Mutating an antibody Fv against Lentisphaera RadC

The target is the DNA repair protein RadC from Lentisphaera, or possibly just one domain of it. The site is a mostly helical surface, with an acidic patch lying among hydrophobic side chains.

The target sequence is: MIEFETLNVEQGVRYTNDNLDLYKTILVSFYEDYKDAFIKLTQLSNNDLESCHILAHSLKGTTAIIGSEQLPPLFYAIETAAKENSTELATCIEAVKEPFSAMINELKAKGFSE

The starting Fv is: VH: QVQLQQSGAELVKPGASVKLSCKASGYDFFSPRFYWVKQRPGQGLEWIGEIHPLFEETNFNEKFKSKATLTVDKSSSTAYMQLSSLTSEDSAVYYCTRGYILEYWGQGTLVTVSA VL: DIQMTQSPASLSVSVGETVTITCRASENIKDFLAWYQQKQGKSPQLLVYAASSLLDGVPSRFSGSGSGTQYSLKINSLQSEDFGSYYCQHKSSKSLTFGGGTKLEIK

Predicted structure:
Amino acid sequence: MIEFETLNVEQGVRYTNDNLDLYKTILVSFYEDYKDAFIKLTQLSNNDLESCHILAHSLKGTTAIIGSEQLPPLFYAIETAAKENSTELATCIEAVKEPFSAMINELKAKGFSE
Amino acid sequence: QVQLQQSGAELVKPGASVKLSCKASGYDFFSPRFYWVKQRPGQGLEWIGEIHPLFEETNFNEKFKSKATLTVDKSSSTAYMQLSSLTSEDSAVYYCTRGYILEYWGQGTLVTVSA
Amino acid sequence: DIQMTQSPASLSVSVGETVTITCRASENIKDFLAWYQQKQGKSPQLLVYAASSLLDGVPSRFSGSGSGTQYSLKINSLQSEDFGSYYCQHKSSKSLTFGGGTKLEIK
Repeated sequence: MIEFETLNVEQGVRYTNDNLDLYKTILVSFYEDYKDAFIKLTQLSNNDLESCHILAHSLKGTTAIIGSEQLPPLFYAIETAAKENSTELATCIEAVKEPFSAMINELKAKGFSE
Repeated sequence: QVQLQQSGAELVKPGASVKLSCKASGYDFFSPRFYWVKQRPGQGLEWIGEIHPLFEETNFNEKFKSKATLTVDKSSSTAYMQLSSLTSEDSAVYYCTRGYILEYWGQGTLVTVSA
Repeated sequence: DIQMTQSPASLSVSVGETVTITCRASENIKDFLAWYQQKQGKSPQLLVYAASSLLDGVPSRFSGSGSGTQYSLKINSLQSEDFGSYYCQHKSSKSLTFGGGTKLEIK
């Protein structure tokens, strides 16, 4: 019934105790809490590396739980680069831009922006 | 398991300010925001506002925009609410709450404004 | 902003009775409605989310129903521990709104 291009819904529902209503509630909360996360991640990477690390860690976990297959390894790379103050951090952040935007846009298009 | 520990009761004079704290332990990947709720004796629940601890963005019930200031200490996962220019109308229990379905609630902080 | 109108404001009932509390939203809230119980001197506790989903550990005598703008919480065969106040709640991207509450008192 509910299908996404950017999310494995069966896996996301499994992670949320096989409860579709809970999963849908989580998707709405995710959108509200993280819709602007790419912009914030970029800002933090320049101004507050510890917070950048914490946000990347949060996004790795939350995108995995809602069923993204593509995003968790990208956020893991950002998390690691931020923790180590790596010169690769900006490249890692740029790599997540399009897949994250695609997921956020799909959430909005399917009615999870409220 | 997420737990929210709020600061102790406050007895304050009219016109003063008070700063309440809410410390989160355990991590909730789904919804990081801290929400603040007011309850006067024998009355209902009123949303005051919310703060995103990593973005430090706030959103307020318009009624409380000039009364409440929300801040956060990211390193200790502690949210703060300062209430200014206190009157007897501010005497209440103040709750913090979190979660994607707002399932986690602090124990509440009683503020009594007394001349 | 979305307004939540909850009724009745209070109810005096006996153990074993069945109770229905209603919540009307000023616009379609798409089942994003929660019900809370608050016992005197305690923090609110979530009972129902997404209009009809019971939180784990909540007794099955509680049930939520409704859609669109009209929602209900039903308590079958009321127990002594069920007395207290009940609130509906809706969260949107811009606001968090509680109903006015229903105080459930022993008759």

Binder residues are marked HC for the heavy chain and LC for the light chain, and unmarked residues belong to the target. Numbering is sequential along each chain, not by an antibody scheme. Every structure is a prediction, and every effect comes from comparing computed interfaces, with nothing measured. Each step mutates the best design so far, the parent.

At the outset, CDR-H1 and CDR-H2 meet at Asp33 and reach toward Ile65 and Leu55, respectively. CDR-H3 lies along the helix from Leu22 to Ser29, and the LC touches residues from Asn19 to Glu32.

The first step, HC L54G in CDR-H2, is predicted to be very harmful. The leucine rests against Ile54 and Leu55 of the target, whereas the glycine variant cannot be placed with confidence. Glycine probably both empties a hydrophobic contact and loosens the loop.

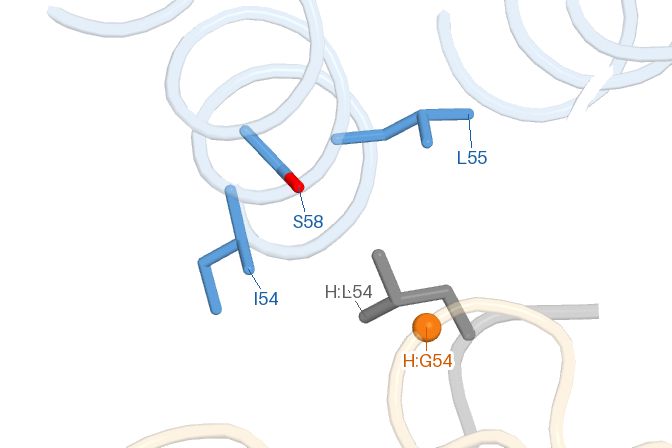
HC L54G is shown with the old side chain in gray, the new residue in orange, and the target's Ile54, Leu55 and Ser58 in blue. Each close-up shows one of several predicted models, with close polar atoms joined by dashes; a bond that most other predictions lack is treated as absent in the text.

HC H52Y, in the same loop, is predicted to destabilize the complex. The histidine lies against Asp33 and hydrogen bonds to its backbone. Tyrosine gives no reliable pose, perhaps because its longer side chain cannot reproduce that close geometry.

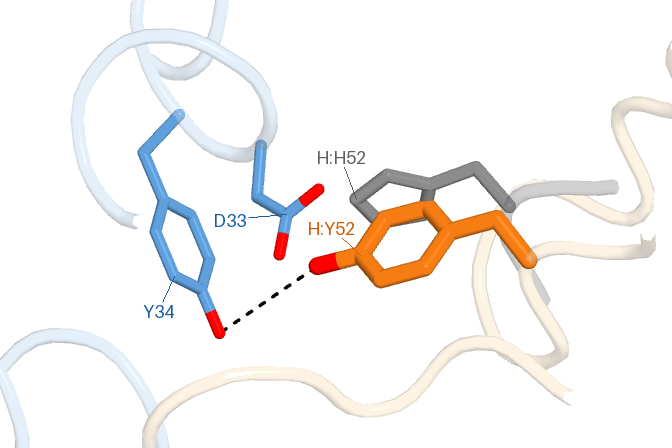
HC H52Y is shown beside Asp33 and Tyr34.

HC F29N, in CDR-H1, is predicted to be helpful and becomes the parent. The phenylalanine covers Ser58, Gly61, Thr62 and Ile65, while the asparagine holds no consistent contact. HC Ile101 gains Leu22, but HC Phe30 leaves Ile26, HC Leu54 leaves Ile54, and HC Lys74 loses its salt bridge to Asp48. These changes, mostly losses, do not explain the gain.

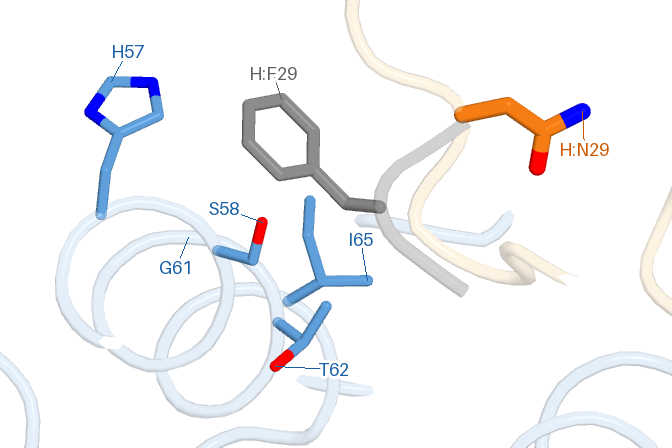
HC F29N is shown with Ser58, Gly61, Thr62 and Ile65.

In CDR-L2, LC S53R is predicted to destabilize the complex severely. The serine hydrogen bonds to Asp21, and with arginine the binding pose becomes uncertain. A positive charge looks attractive next to an aspartate, but there may be room only for a short donor.

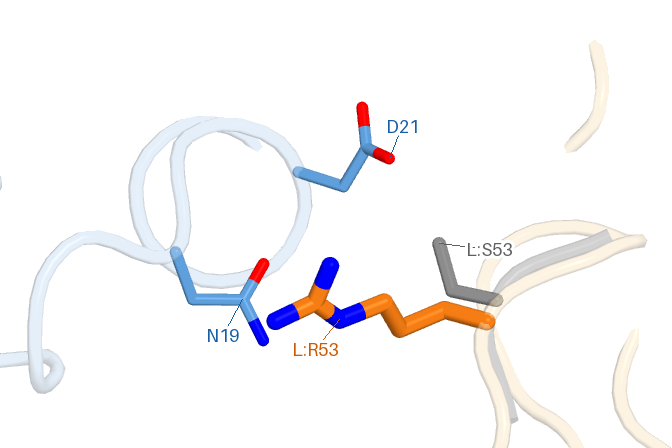
LC S53R is shown near Asn19 and Asp21.

HC R33L, in CDR-H1, is predicted to be very harmful. The arginine forms a salt bridge with Asp33, and the leucine variant has no dependable placement. A hydrocarbon side chain would presumably leave that carboxylate without its countercharge.

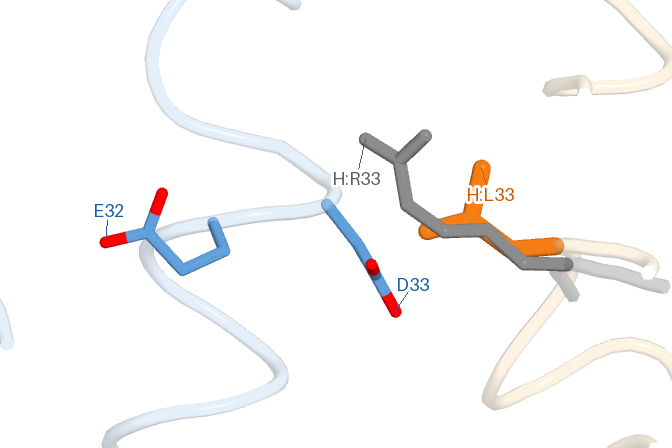
HC R33L is shown with Glu32 and Asp33.

Back in CDR-H2, HC L54S is predicted to destabilize the complex greatly. In this parent the leucine sits against Leu55, and serine yields no trustworthy pose. Since serine fares like glycine, lost hydrophobic bulk is a likelier cause than glycine's flexibility alone.

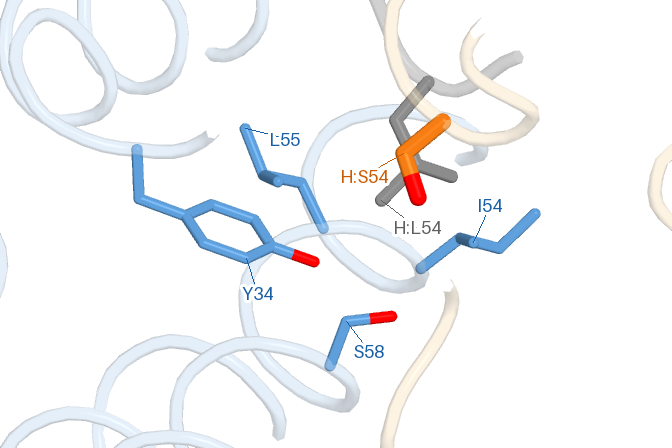
HC L54S is shown among the target's Tyr34, Ile54, Leu55 and Ser58.

HC F30S, in CDR-H1, is predicted to be harmless but no improvement, so the parent stays. The ring here lies over Gly61, Thr62 and Ile65. Serine keeps none of this, while LC Asp56 picks up a hydrogen bond to Asn17. Either that packing is worth little or the new bond offsets its loss.

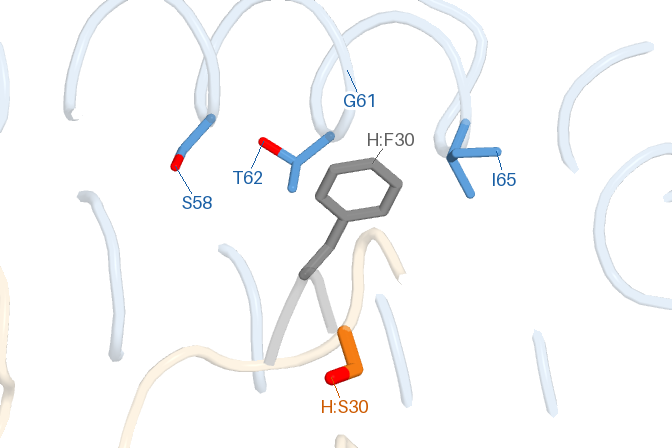
HC F30S is shown with Ser58, Gly61, Thr62 and Ile65.

In CDR-H3, HC Y100N is predicted to stabilize the complex and is carried forward. Tyrosine and asparagine both lie against Ile26 and Ser29, so the contacts offer no clear reason. A compact amide may simply fit this partly polar spot more easily.

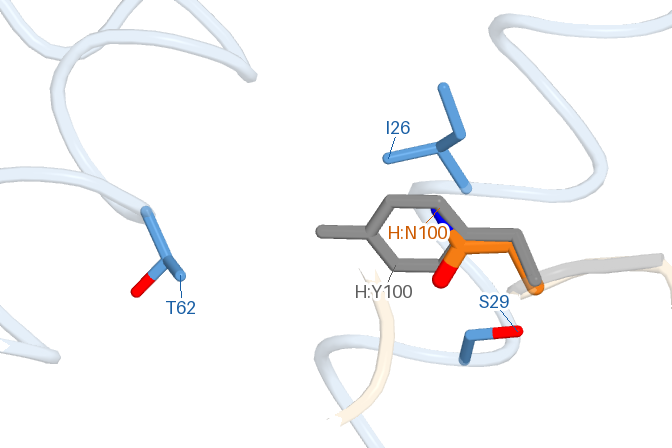
HC Y100N is shown near Ile26, Ser29 and Thr62.

HC P32N, in CDR-H1, is predicted to be very harmful. Proline nestles against Asp33 and Tyr34, and asparagine trades this for a hydrogen bond to Asp33. HC Asn100 gains a bond to Ser29 and LC Phe32 reaches Glu114, but HC Ser31 loses its bond to Asp33 and HC Glu57 its salt bridge to Lys40. The rigid proline probably holds the loop in a shape that the new contacts cannot make up for.

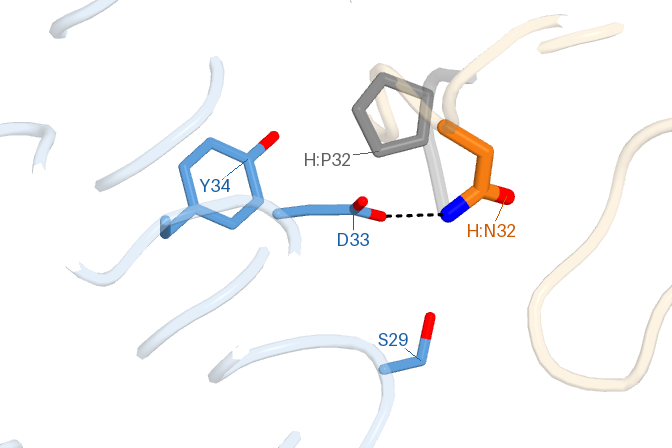
HC P32N is shown with Ser29, Asp33 and Tyr34.

Next door, HC S31K is predicted to destabilize the complex strongly. The serine hydroxyl bonds to Asp33, and the lysine variant finds no convincing pose. As at LC position 53, a long cation seems a poor substitute for a short donor close to an aspartate.

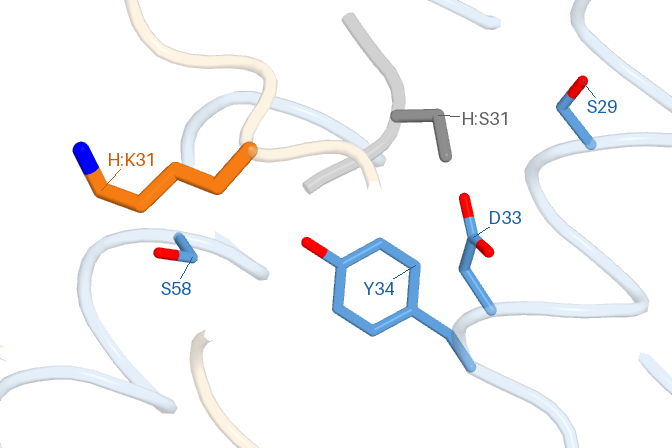
HC S31K is laid onto the parent's pose, with Ser29, Asp33, Tyr34 and Ser58.

The mutation HC R33K is predicted to be harmful. In this parent the arginine pairs with Asp33 and also hydrogen bonds to the backbone of Glu32. Lysine forms salt bridges with both acids but drops the backbone bond. Keeping the charge appears to soften the loss seen with leucine, yet the flat guanidinium group seems to matter too.

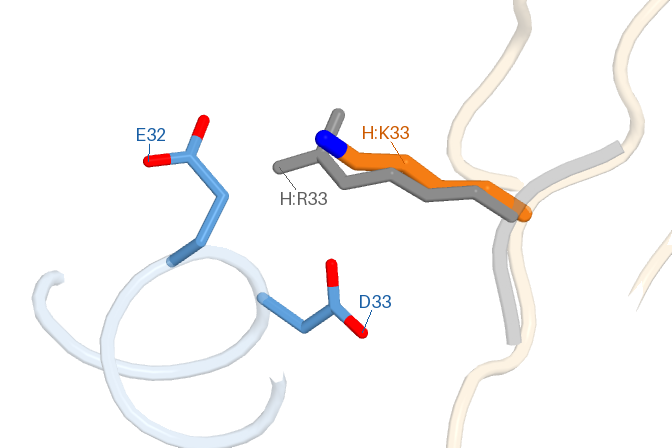
HC R33K is shown beside Glu32 and Asp33.

HC P53A, in CDR-H2, is predicted to be very helpful and gives a new parent. Neither residue makes lasting contact with the target. Elsewhere, HC Asn29 settles onto Gly61 and Ile65, and HC Asn100 hydrogen bonds to Ser29. The effect looks indirect, as though releasing the proline's backbone constraint lets the other loops seat better.

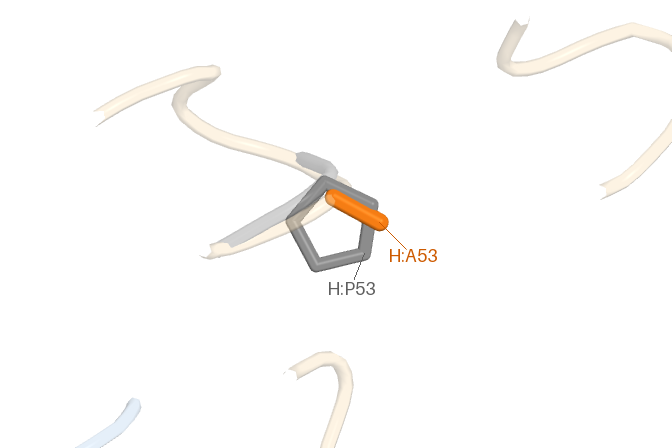
HC P53A is shown with no target residue close enough to draw.

HC N29F, which restores the starting residue, is predicted to destabilize the complex. Where asparagine fits against Gly61 and Ile65, the ring only grazes Tyr34, Ser58 and Thr62. HC Phe30 gains Ile65, but HC Ser31 loses its bond to Asp33, and HC Asn100 now bonds to Ser29 through its own backbone instead. The bulk may disturb the neighboring polar contacts.

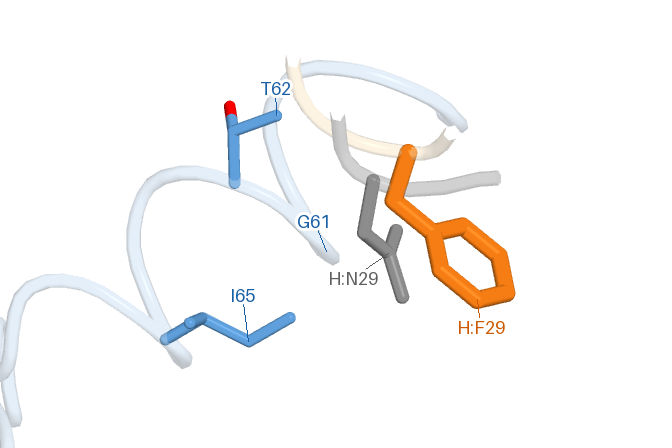
HC N29F is shown with Gly61, Thr62 and Ile65.

In CDR-L3, LC S93K is predicted to be neutral and is not kept. The serine's backbone hydrogen bonds to Glu114, whereas the lysine leans on that residue without a salt bridge. Glu114 ends the target chain and may be too mobile to reward a charge.

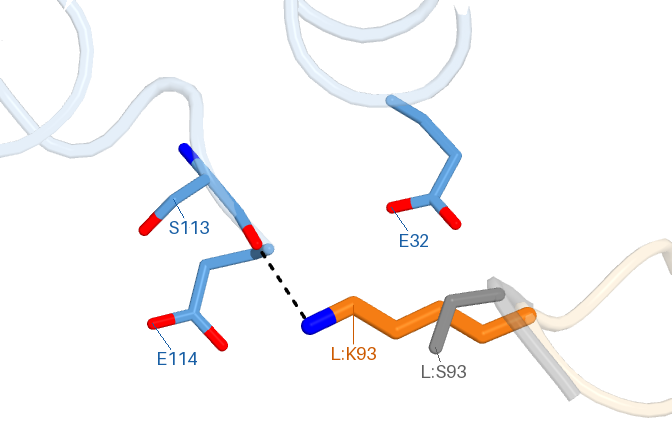
LC S93K is shown near Glu32, Ser113 and Glu114.

HC N29L is predicted to be harmful. Leucine keeps Gly61 but gives up Ile65, while HC Phe30 gains Ile26 and Ile65. The hydrogen bonds from HC Ser31 to Asp33 and from HC Asn100 to Ser29 disappear. As with phenylalanine, a hydrophobic residue here seems to cost polar contacts elsewhere.

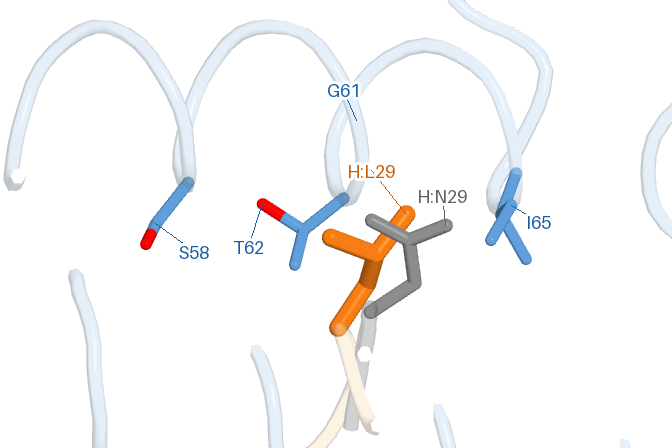
HC N29L is shown with Ser58, Gly61, Thr62 and Ile65.

LC S92F, in CDR-L3, is predicted to be harmless, with no gain to carry forward. Serine only brushes Glu114, and phenylalanine lies more fully against it. Covering a charged terminal residue with a ring apparently adds little.

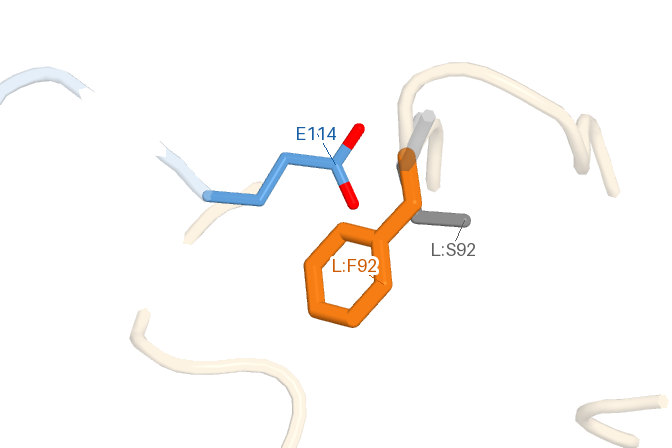
LC S92F is shown beside Glu114.

At the same position, LC S92K is predicted to leave stability about the same, and the parent stands. Lysine, like serine, hardly reaches Glu114. LC Ser93 gains a hydrogen bond to Glu32, without evident benefit.

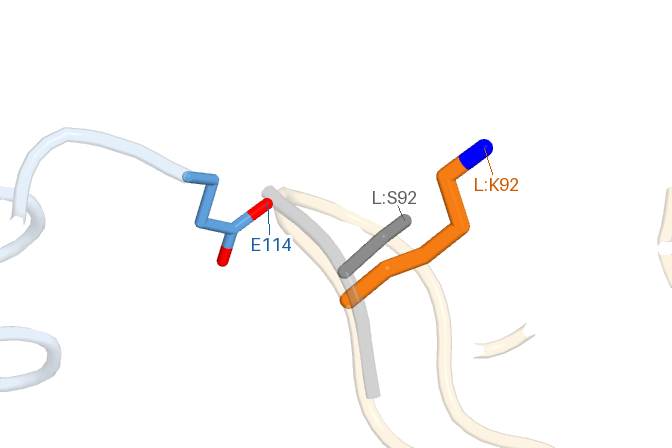
LC S92K is shown beside Glu114.

The best design carries HC F29N, HC Y100N and HC P53A. Its interface is modelled with confidence, and its complex is predicted to be far more stable than the starting one.

Its sequence is: VH: QVQLQQSGAELVKPGASVKLSCKASGYDNFSPRFYWVKQRPGQGLEWIGEIHALFEETNFNEKFKSKATLTVDKSSSTAYMQLSSLTSEDSAVYYCTRGNILEYWGQGTLVTVSA VL: DIQMTQSPASLSVSVGETVTITCRASENIKDFLAWYQQKQGKSPQLLVYAASSLLDGVPSRFSGSGSGTQYSLKINSLQSEDFGSYYCQHKSSKSLTFGGGTKLEIK

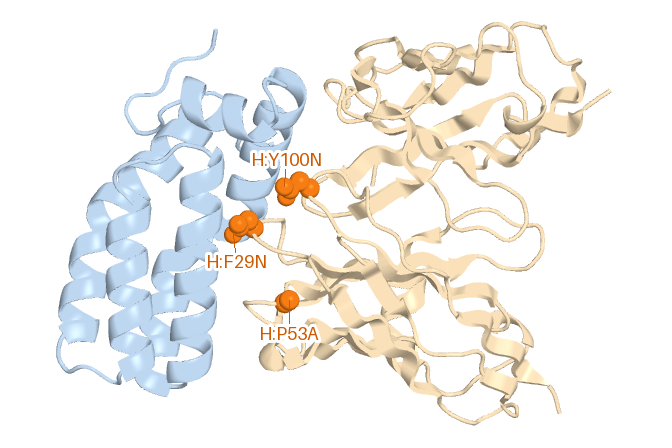
The whole final complex is shown with the target in pale blue, the binder in pale orange, and the side chains that differ from the start as orange spheres.

The predictions favor a binder that surrounds Asp33 with closely fitted side chains: a short hydroxyl at HC Ser31, a rigid ring at HC Pro32, a guanidinium at HC Arg33 and a compact hydrogen-bonding ring at HC His52. They also favor hydrophobic bulk at HC Leu54 against Leu55, and a small donor at LC Ser53 facing Asp21. HC Phe55 and HC Glu57 near Lys40, and HC Ile101 and LC Tyr49 on Leu22, extend the modelled interface, though no step tests them.

Asparagine is preferred to the larger side chains tried at HC positions 29 and 100, and alanine to proline at HC position 53. HC position 30 and LC positions 92 and 93 tolerate the mutations tried but gain nothing. The predictions argue against shrinking HC Leu54, disturbing the cluster around Asp33, or replacing a serine that already bonds to an aspartate with a long cation merely because the surface is acidic.